# Tuning a nanobody against a Glycomyces sulfotransferase

The surface this nanobody covers is a patch of helices and loops on a sulfotransferase family protein from Glycomyces. It is largely polar, with several arginines and a glutamate close to a valine, a histidine and a tyrosine that offer surfaces to rest against. All structures and outcomes here are computed rather than measured, with each effect judged at the predicted interface.

Target sequence: MRVFVLSTGRCGSVTFSTACGYLSNFSAGHESRYKLVGDERFAFPDEHIEVDNRLTWFLGRLAREYDGTEVLYVHLRRDPEAVAQSFLRRWGGPQKASIIRAYAHGMLQRGAEWPEERRIEVCRDYVETVNTNIEAFIARRPSMTIWLDQAADRFPLFLDRIGAEGDLEAAVGEFQTVHNASV

Starting nanobody: QVQLVESGGGLVQPGGSLRLSCAASGRSDENYFINWVRQPPGKGLEWVSGINPEGDEDVYADSVEGRFTIIRDNDKKMVYLQMTSLKTEDTAVYYCAKDKNGLRGRLLRLISEGQGTQVTVSS

Predicted starting complex, target first:
Amino acid sequence: MRVFVLSTGRCGSVTFSTACGYLSNFSAGHESRYKLVGDERFAFPDEHIEVDNRLTWFLGRLAREYDGTEVLYVHLRRDPEAVAQSFLRRWGGPQKASIIRAYAHGMLQRGAEWPEERRIEVCRDYVETVNTNIEAFIARRPSMTIWLDQAADRFPLFLDRIGAEGDLEAAVGEFQTVHNASV
Amino acid sequence: QVQLVESGGGLVQPGGSLRLSCAASGRSDENYFINWVRQPPGKGLEWVSGINPEGDEDVYADSVEGRFTIIRDNDKKMVYLQMTSLKTEDTAVYYCAKDKNGLRGRLLRLISEGQGTQVTVSS
């Protein structure tokens, strides 16, 4: 079985991948093949969980490769306004490459910078667009939707669905603790 | 394959700012998560912040959220920890460590191999 965790970004993908690191019968990757081009970008191992926010740009490629195979798609969601505000903070940030700026200037408009007062509109549009595309993709495929604020209750159901083995108590614990190492 | 070197520590007054650097050296084509971890005097390891391979998913411990910002520049093979509103409890040796899948547990093994950079927040 292969599992693909899809999101807009800014939805708890780090927590999800960290939790999957406690499993013994699945390998887990976080953006593990993002540098590859062509078919190798989609050549994921069997018994693998891939958490990769950029796969939402490649949904048709996932369908071509994995339709009819043993696959599960997880839509990881968060409050869309909180996600949009998170992307807004990153728009003017020091990061050189940004998915929100690539969307804003590559997909919507090129040349002139978006006025600061309109950037939140672009962030909301990005979030709606990506979530709508994921929803349409998973509607007729094996899937599970997990809202980040319900993840502590829903993640055990995900583990049961994939037949996960390992330190399952530690895996679930990642959603119940802040990311504070108290050792 | 990838060697990580911390720098930018120092002495700073409470309320001050400091930027730590984590330089990657050697060859690596692997995608990796970068974490900042700290060890306060006489205490165990404390996870501070982490960032994904692309630099677009940053996560913070509650004790530093809103004060610290992790920044990744893959072109320069650098990760930074921008610290503001520093407090005396932020005094620690700070380490950066790579991990394929994220956080916790594995960081305890990594601390024994790093040199770290000292941050001292004092009047």

Residues are numbered sequentially along each chain, without an antibody numbering scheme. In the starting model, the binder's stretch from Asn52 to Val59 meets target Arg10, Val14, His30, Glu31, Tyr34, Arg54 and Arg90. Binder Phe33 also lies against Val14 and His30, while binder Arg104 forms a salt bridge with target Glu174. Each step makes a substitution in the current lead, the best design so far, beginning with the starting nanobody.

## Step 1: L108V

Bearing the L108V substitution, the binder is predicted to bind the target with about the same strength. Neither leucine nor the shorter valine keeps a steady contact with the target, so trimming this side chain probably changes little at the interface. The current lead keeps Leu108.

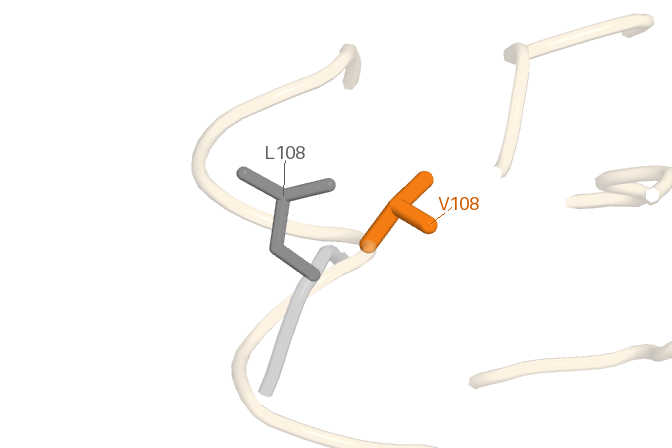
L108V, with the old binder laid onto the new pose, the old side chain gray and the new one orange; target residues, blue in close-ups, are too distant to be drawn. Throughout, dashed lines are the polar contacts of just the one model drawn; only those that persist from model to model count as bonds in the text.

## Step 2: V59Y

As long as V59Y is included, the binder is expected to underperform the current lead. Binder Val59 rests against target Val14 and His179, whereas the tyrosine variant cannot be placed reliably. A large aromatic ring may not fit where the compact valine sits, and Val59 stays.

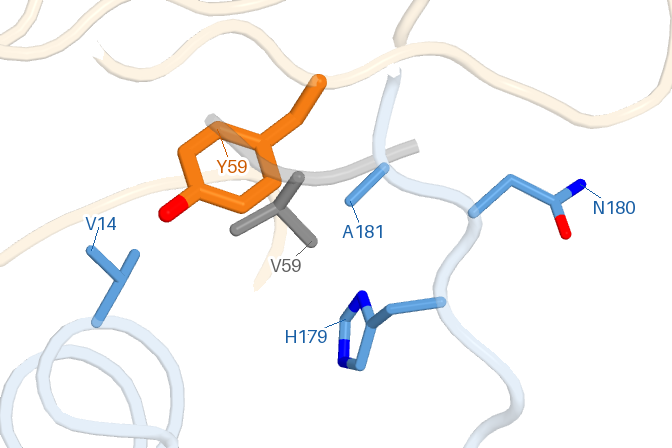
V59Y beside target Val14, His179, Asn180 and Ala181.

## Step 3: G55L

Introducing G55L lowers predicted binding to the target. Binder Gly55 hydrogen-bonds through its backbone to target Arg90; with leucine, the binding geometry becomes uncertain. Glycine permits backbone angles that other residues resist, so leucine may distort the loop or crowd its surroundings. The substitution is dropped.

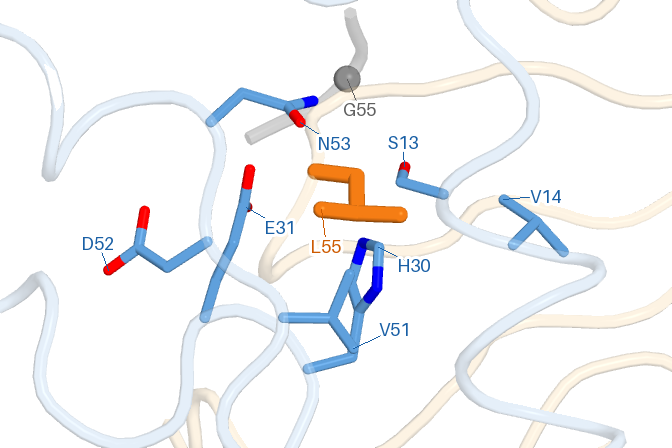
G55L laid onto the earlier design's pose, near target Val14, His30, Glu31 and Asn53.

## Step 4: V59W

V59W makes modelled binding weaker. The variant has no dependable pose to show what replaces valine's contacts with target Val14 and His179. Tryptophan is hydrophobic but even bulkier than tyrosine, which supports the idea that room here is limited. The current lead retains Val59.

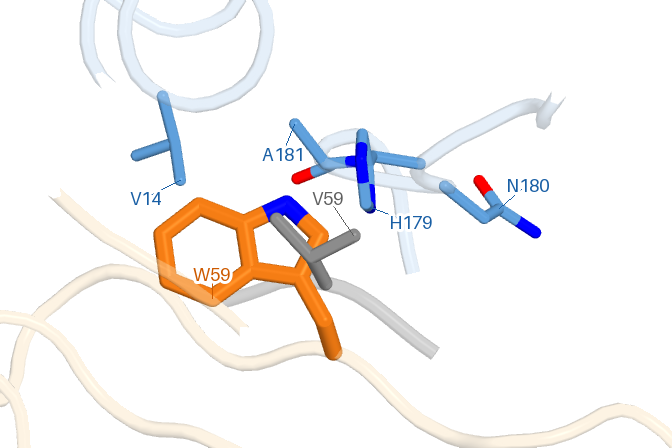
V59W with target Val14, His179, Asn180 and Ala181.

## Step 5: E57D

With the E57D substitution, the binder is predicted to bind less strongly. Binder Glu57 lies along target Gly9, Arg10 and Val14, and hydrogen-bonds to the target's Arg10 backbone and Asn53. The aspartate variant does not settle into a clear position. Aspartate keeps the charge but is one methylene shorter, so reach probably matters, and Glu57 is kept.

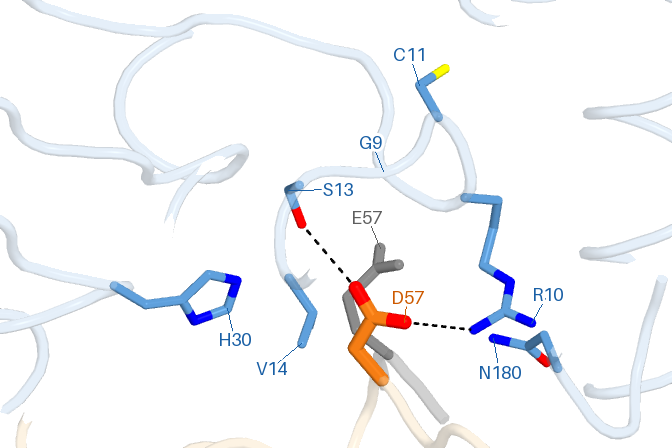
E57D among target Gly9, Arg10, Ser13, Val14 and His30.

## Step 6: G55D

As long as it carries G55D, the binder is predicted to trail the current lead. An acid might seem a good partner for target Arg90, but Gly55 engages that residue through its backbone, and the aspartate variant yields no trustworthy arrangement. As with leucine, giving up glycine's small size or flexibility may be the cost. Gly55 remains.

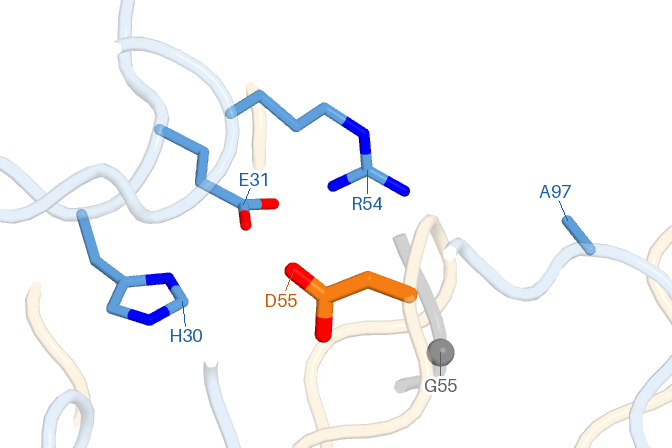
G55D near target His30, Glu31, Arg54 and Ala97.

## Step 7: G55H

Introducing G55H is expected to lower binding to the target. The modelled complex is too uncertain to say whether the backbone bond to target Arg90 survives. Histidine can form hydrogen bonds of its own, but its ring presumably needs space that glycine does not. The current lead is unchanged.

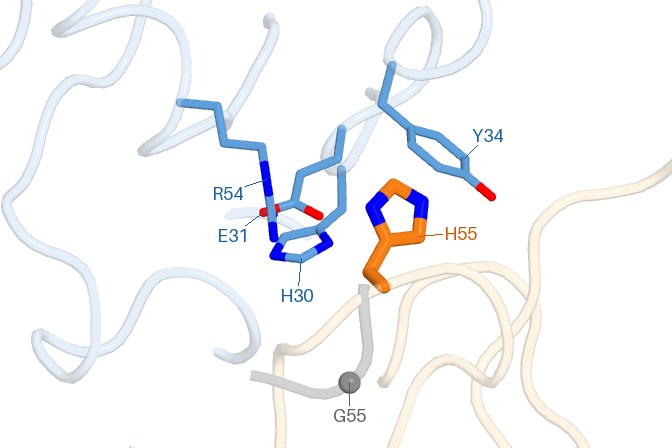
G55H with target His30, Glu31, Tyr34 and Arg54.

## Step 8: R106V

R106V makes essentially no difference to computed binding. Binder Arg106 has no persistent target contact in the current lead, and valine gains none. That likely explains why so large a change in length and charge is tolerated. With nothing gained, Arg106 stays.

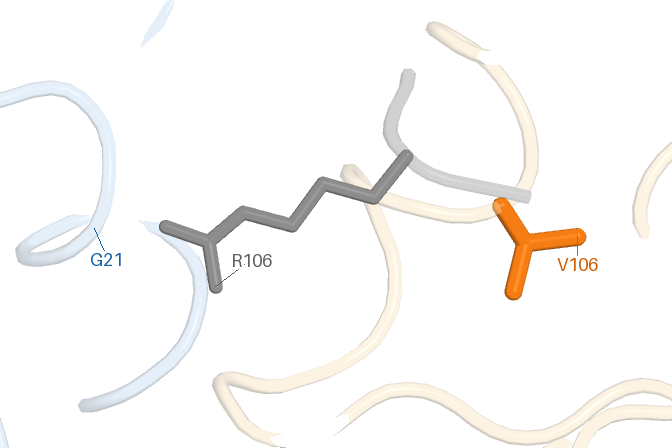
R106V next to target Gly21.

## Step 9: G55Q

Bearing G55Q, the binder holds the target less strongly in the prediction. Glycine's backbone bond to target Arg90 gives way to a poorly defined pose, and the substitution is set aside. Hydrophobic, acidic, aromatic and now neutral, flexible side chains all fare worse here, suggesting that the position favors having no side chain.

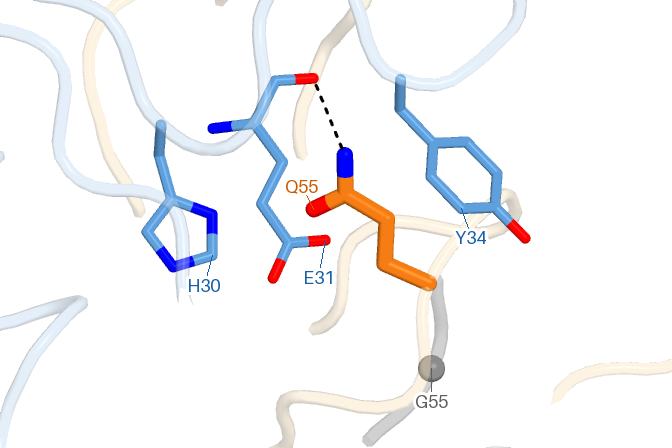
G55Q beside target His30, Glu31 and Tyr34.

## Step 10: D56W

With D56W included, the binder is expected to fall short of the current lead. Binder Asp56 forms a salt bridge with target Arg54 and a backbone hydrogen bond to target Arg10, although it sits near the like charge of target Glu31. The tryptophan variant cannot be positioned with confidence. Losing the bridge and adding bulk probably outweigh any relief from repulsion, so Asp56 is retained.

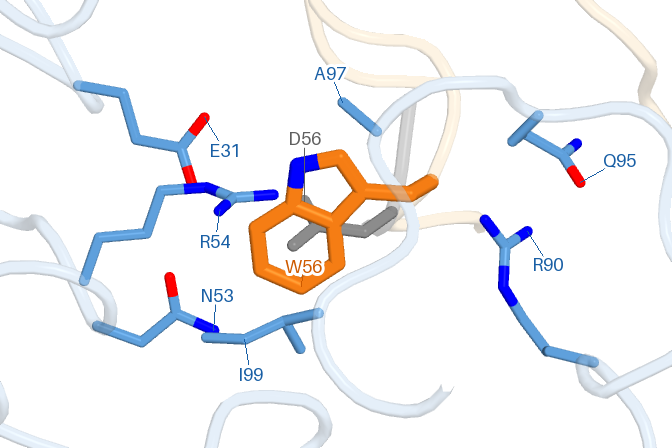
D56W among target Glu31, Asn53, Arg54, Arg90 and Ile99.

## Step 11: D56R

Introducing D56R reduces modelled binding. Arginine could in principle pair with target Glu31, but no reliable pose supports that. Reversing the charge forfeits the salt bridge to target Arg54 and puts a positive group near several target arginines. Together with D56W, this suggests that the acid is worth its awkward neighbor, and the current lead keeps it.

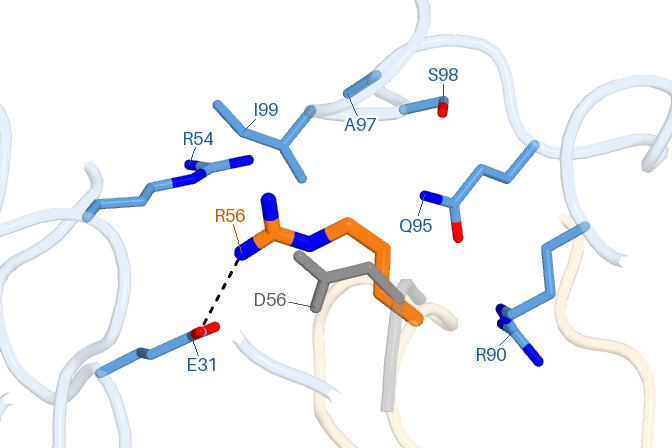
D56R with target Glu31, Arg54, Arg90 and Gln95.

## Step 12: E57H

E57H makes predicted binding weaker. Glutamate's hydrogen bonds to the target's Arg10 backbone and Asn53 have no clear replacement, since the variant's placement is doubtful. Neither histidine nor aspartate offers a carboxylate on an arm of the same length, which may be what this site requires. Glu57 stays.

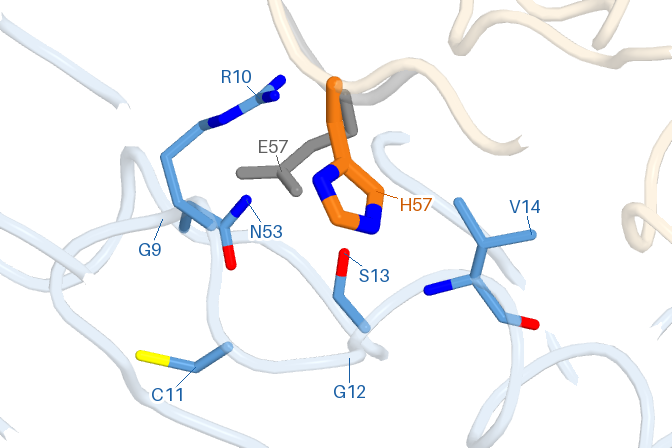
E57H laid onto the earlier design's pose, with target Gly9, Arg10, Val14 and Asn53.

## Step 13: R106L

Carrying R106L, the binder is predicted to bind about as strongly as before. Like arginine and valine, leucine forms no lasting contact with the target here. A hydrogen bond appears elsewhere, between binder Glu54 and target Tyr34, but brings no evident advantage. The substitution is not carried forward.

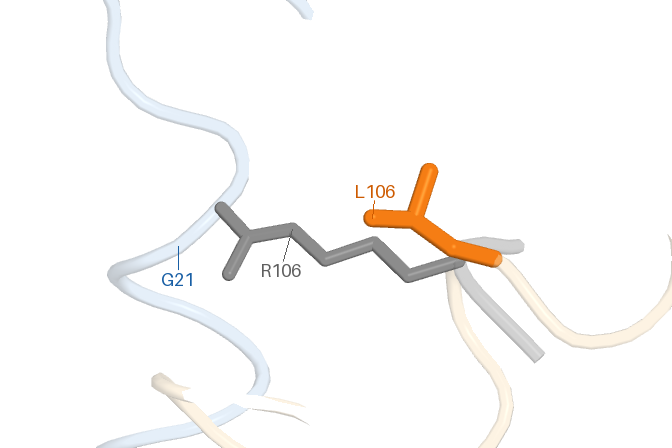
R106L next to target Gly21.

## Step 14: E54S

As long as E54S is included, the binder is predicted to outbind the current lead by a wide margin. Binder Glu54 leans on target Tyr34 and Arg54, but holds its negative charge close to target Glu31. Serine keeps the Tyr34 contact and hydrogen-bonds to Glu31 through both backbone and side chain. The likely benefit is that a small, neutral donor turns a repelling neighbor into a partner.

Elsewhere, binder Pro53 gains a backbone hydrogen bond to target Tyr34, and binder Arg106 bonds to the backbone of target Gly21. The E54S variant becomes the current lead.

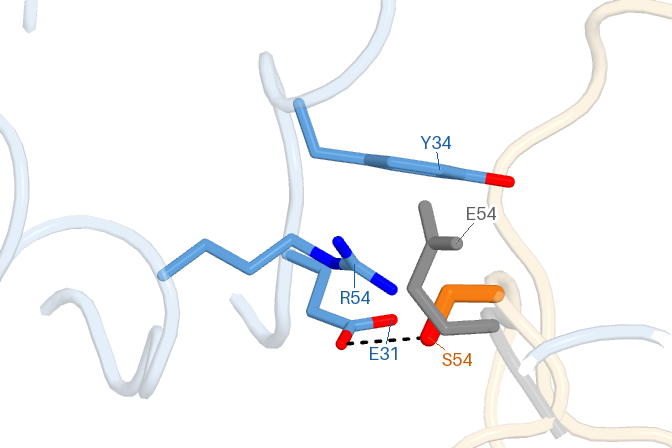
E54S with target Glu31, Tyr34 and Arg54.

## Step 15: N52K

Introducing N52K lowers computed binding to the target. In the current lead, binder Asn52 hydrogen-bonds to target His30 and Glu31. Lysine touches both, forms a salt bridge with Glu31 and bonds to target Asn53, but gives up the hydrogen bond to His30.

Meanwhile, binder Glu57 loses its own bond to Asn53 and its close fit against target Arg10. New hydrogen bonds from binder Glu57 to target Ser13 and from binder Asn74 to target Tyr34 apparently do not compensate. Lysine may be displacing a useful neighbor, a cost that can exceed the value of a salt bridge. The current lead keeps Asn52.

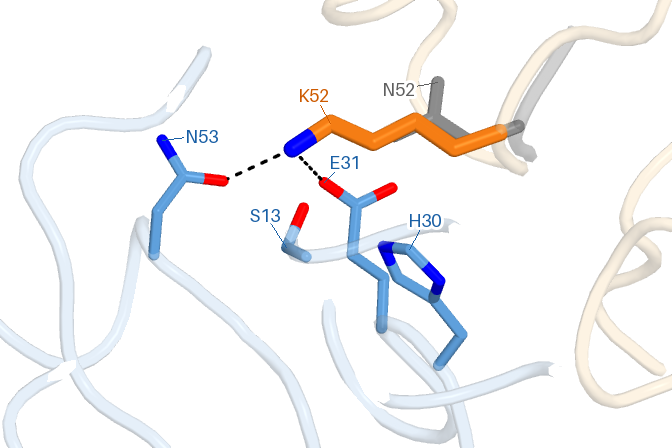
N52K among target Ser13, His30, Glu31 and Asn53.

## Step 16: G102L

G102L makes predicted binding stronger. Binder Gly102 only grazes target Thr18, whereas leucine settles against target Val14, plausibly burying more hydrophobic surface.

Other contacts shift too. Binder Arg106 gains a backbone hydrogen bond to target Tyr22 and a salt bridge with target Asp167, and binder Pro53 now touches target Glu31. Binder Asn101 loses its backbone bonds to target Ser17 and Thr18, and binder Asn31 no longer rests against target Ser32. The gain may therefore reflect this rearrangement as well as leucine's own contact. G102L joins E54S in the current lead.

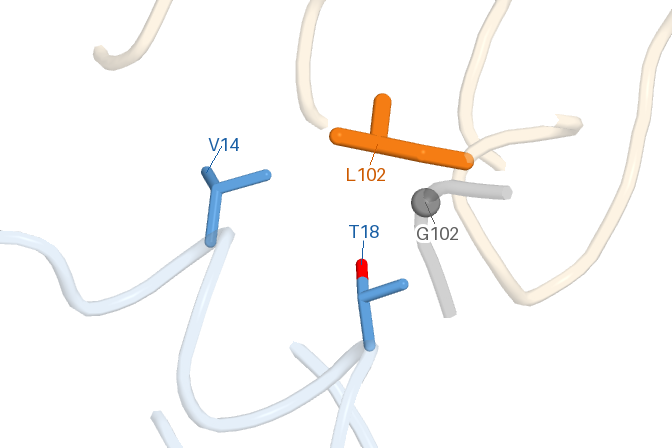
G102L beside target Val14 and Thr18.

## The resulting design

The best design is E54S/G102L. It is predicted to bind far better than the starting nanobody, and its interface is modelled with confidence.

Final sequence: QVQLVESGGGLVQPGGSLRLSCAASGRSDENYFINWVRQPPGKGLEWVSGINPSGDEDVYADSVEGRFTIIRDNDKKMVYLQMTSLKTEDTAVYYCAKDKNLLRGRLLRLISEGQGTQVTVSS

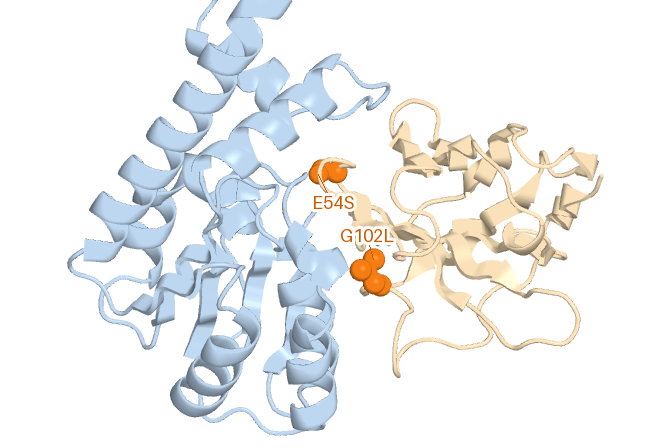
The whole final complex, with the target pale blue, the binder pale orange and the E54S/G102L side chains as orange spheres.

## What this target wants from a binder

The predictions favor an interface built on binder positions 52 to 59, with acids where the target offers them partners. Asp56 pairs with target Arg54, Asp58 pairs with target Arg10 and Arg90, and Glu57 reaches the target's Arg10 backbone and Asn53. Facing target Glu31, neutral hydrogen-bonding side chains are preferred: asparagine at 52 and serine at 54.

Target Val14 gathers hydrophobic contacts from binder Phe33, Val59 and Leu102. Binder Arg104 and Arg106 pair with target Glu174 and Asp167, respectively. Position 108 tolerates valine, and position 106 tolerates valine or leucine in the starting design, though that may no longer hold once Arg106 engages the target.

The predictions argue against a side chain at 55, large aromatics at 59, losing the acid at 56, and shortening or replacing Glu57. They also disfavor glutamate at 54 and lysine at 52, where the added salt bridge comes with disturbed neighboring contacts.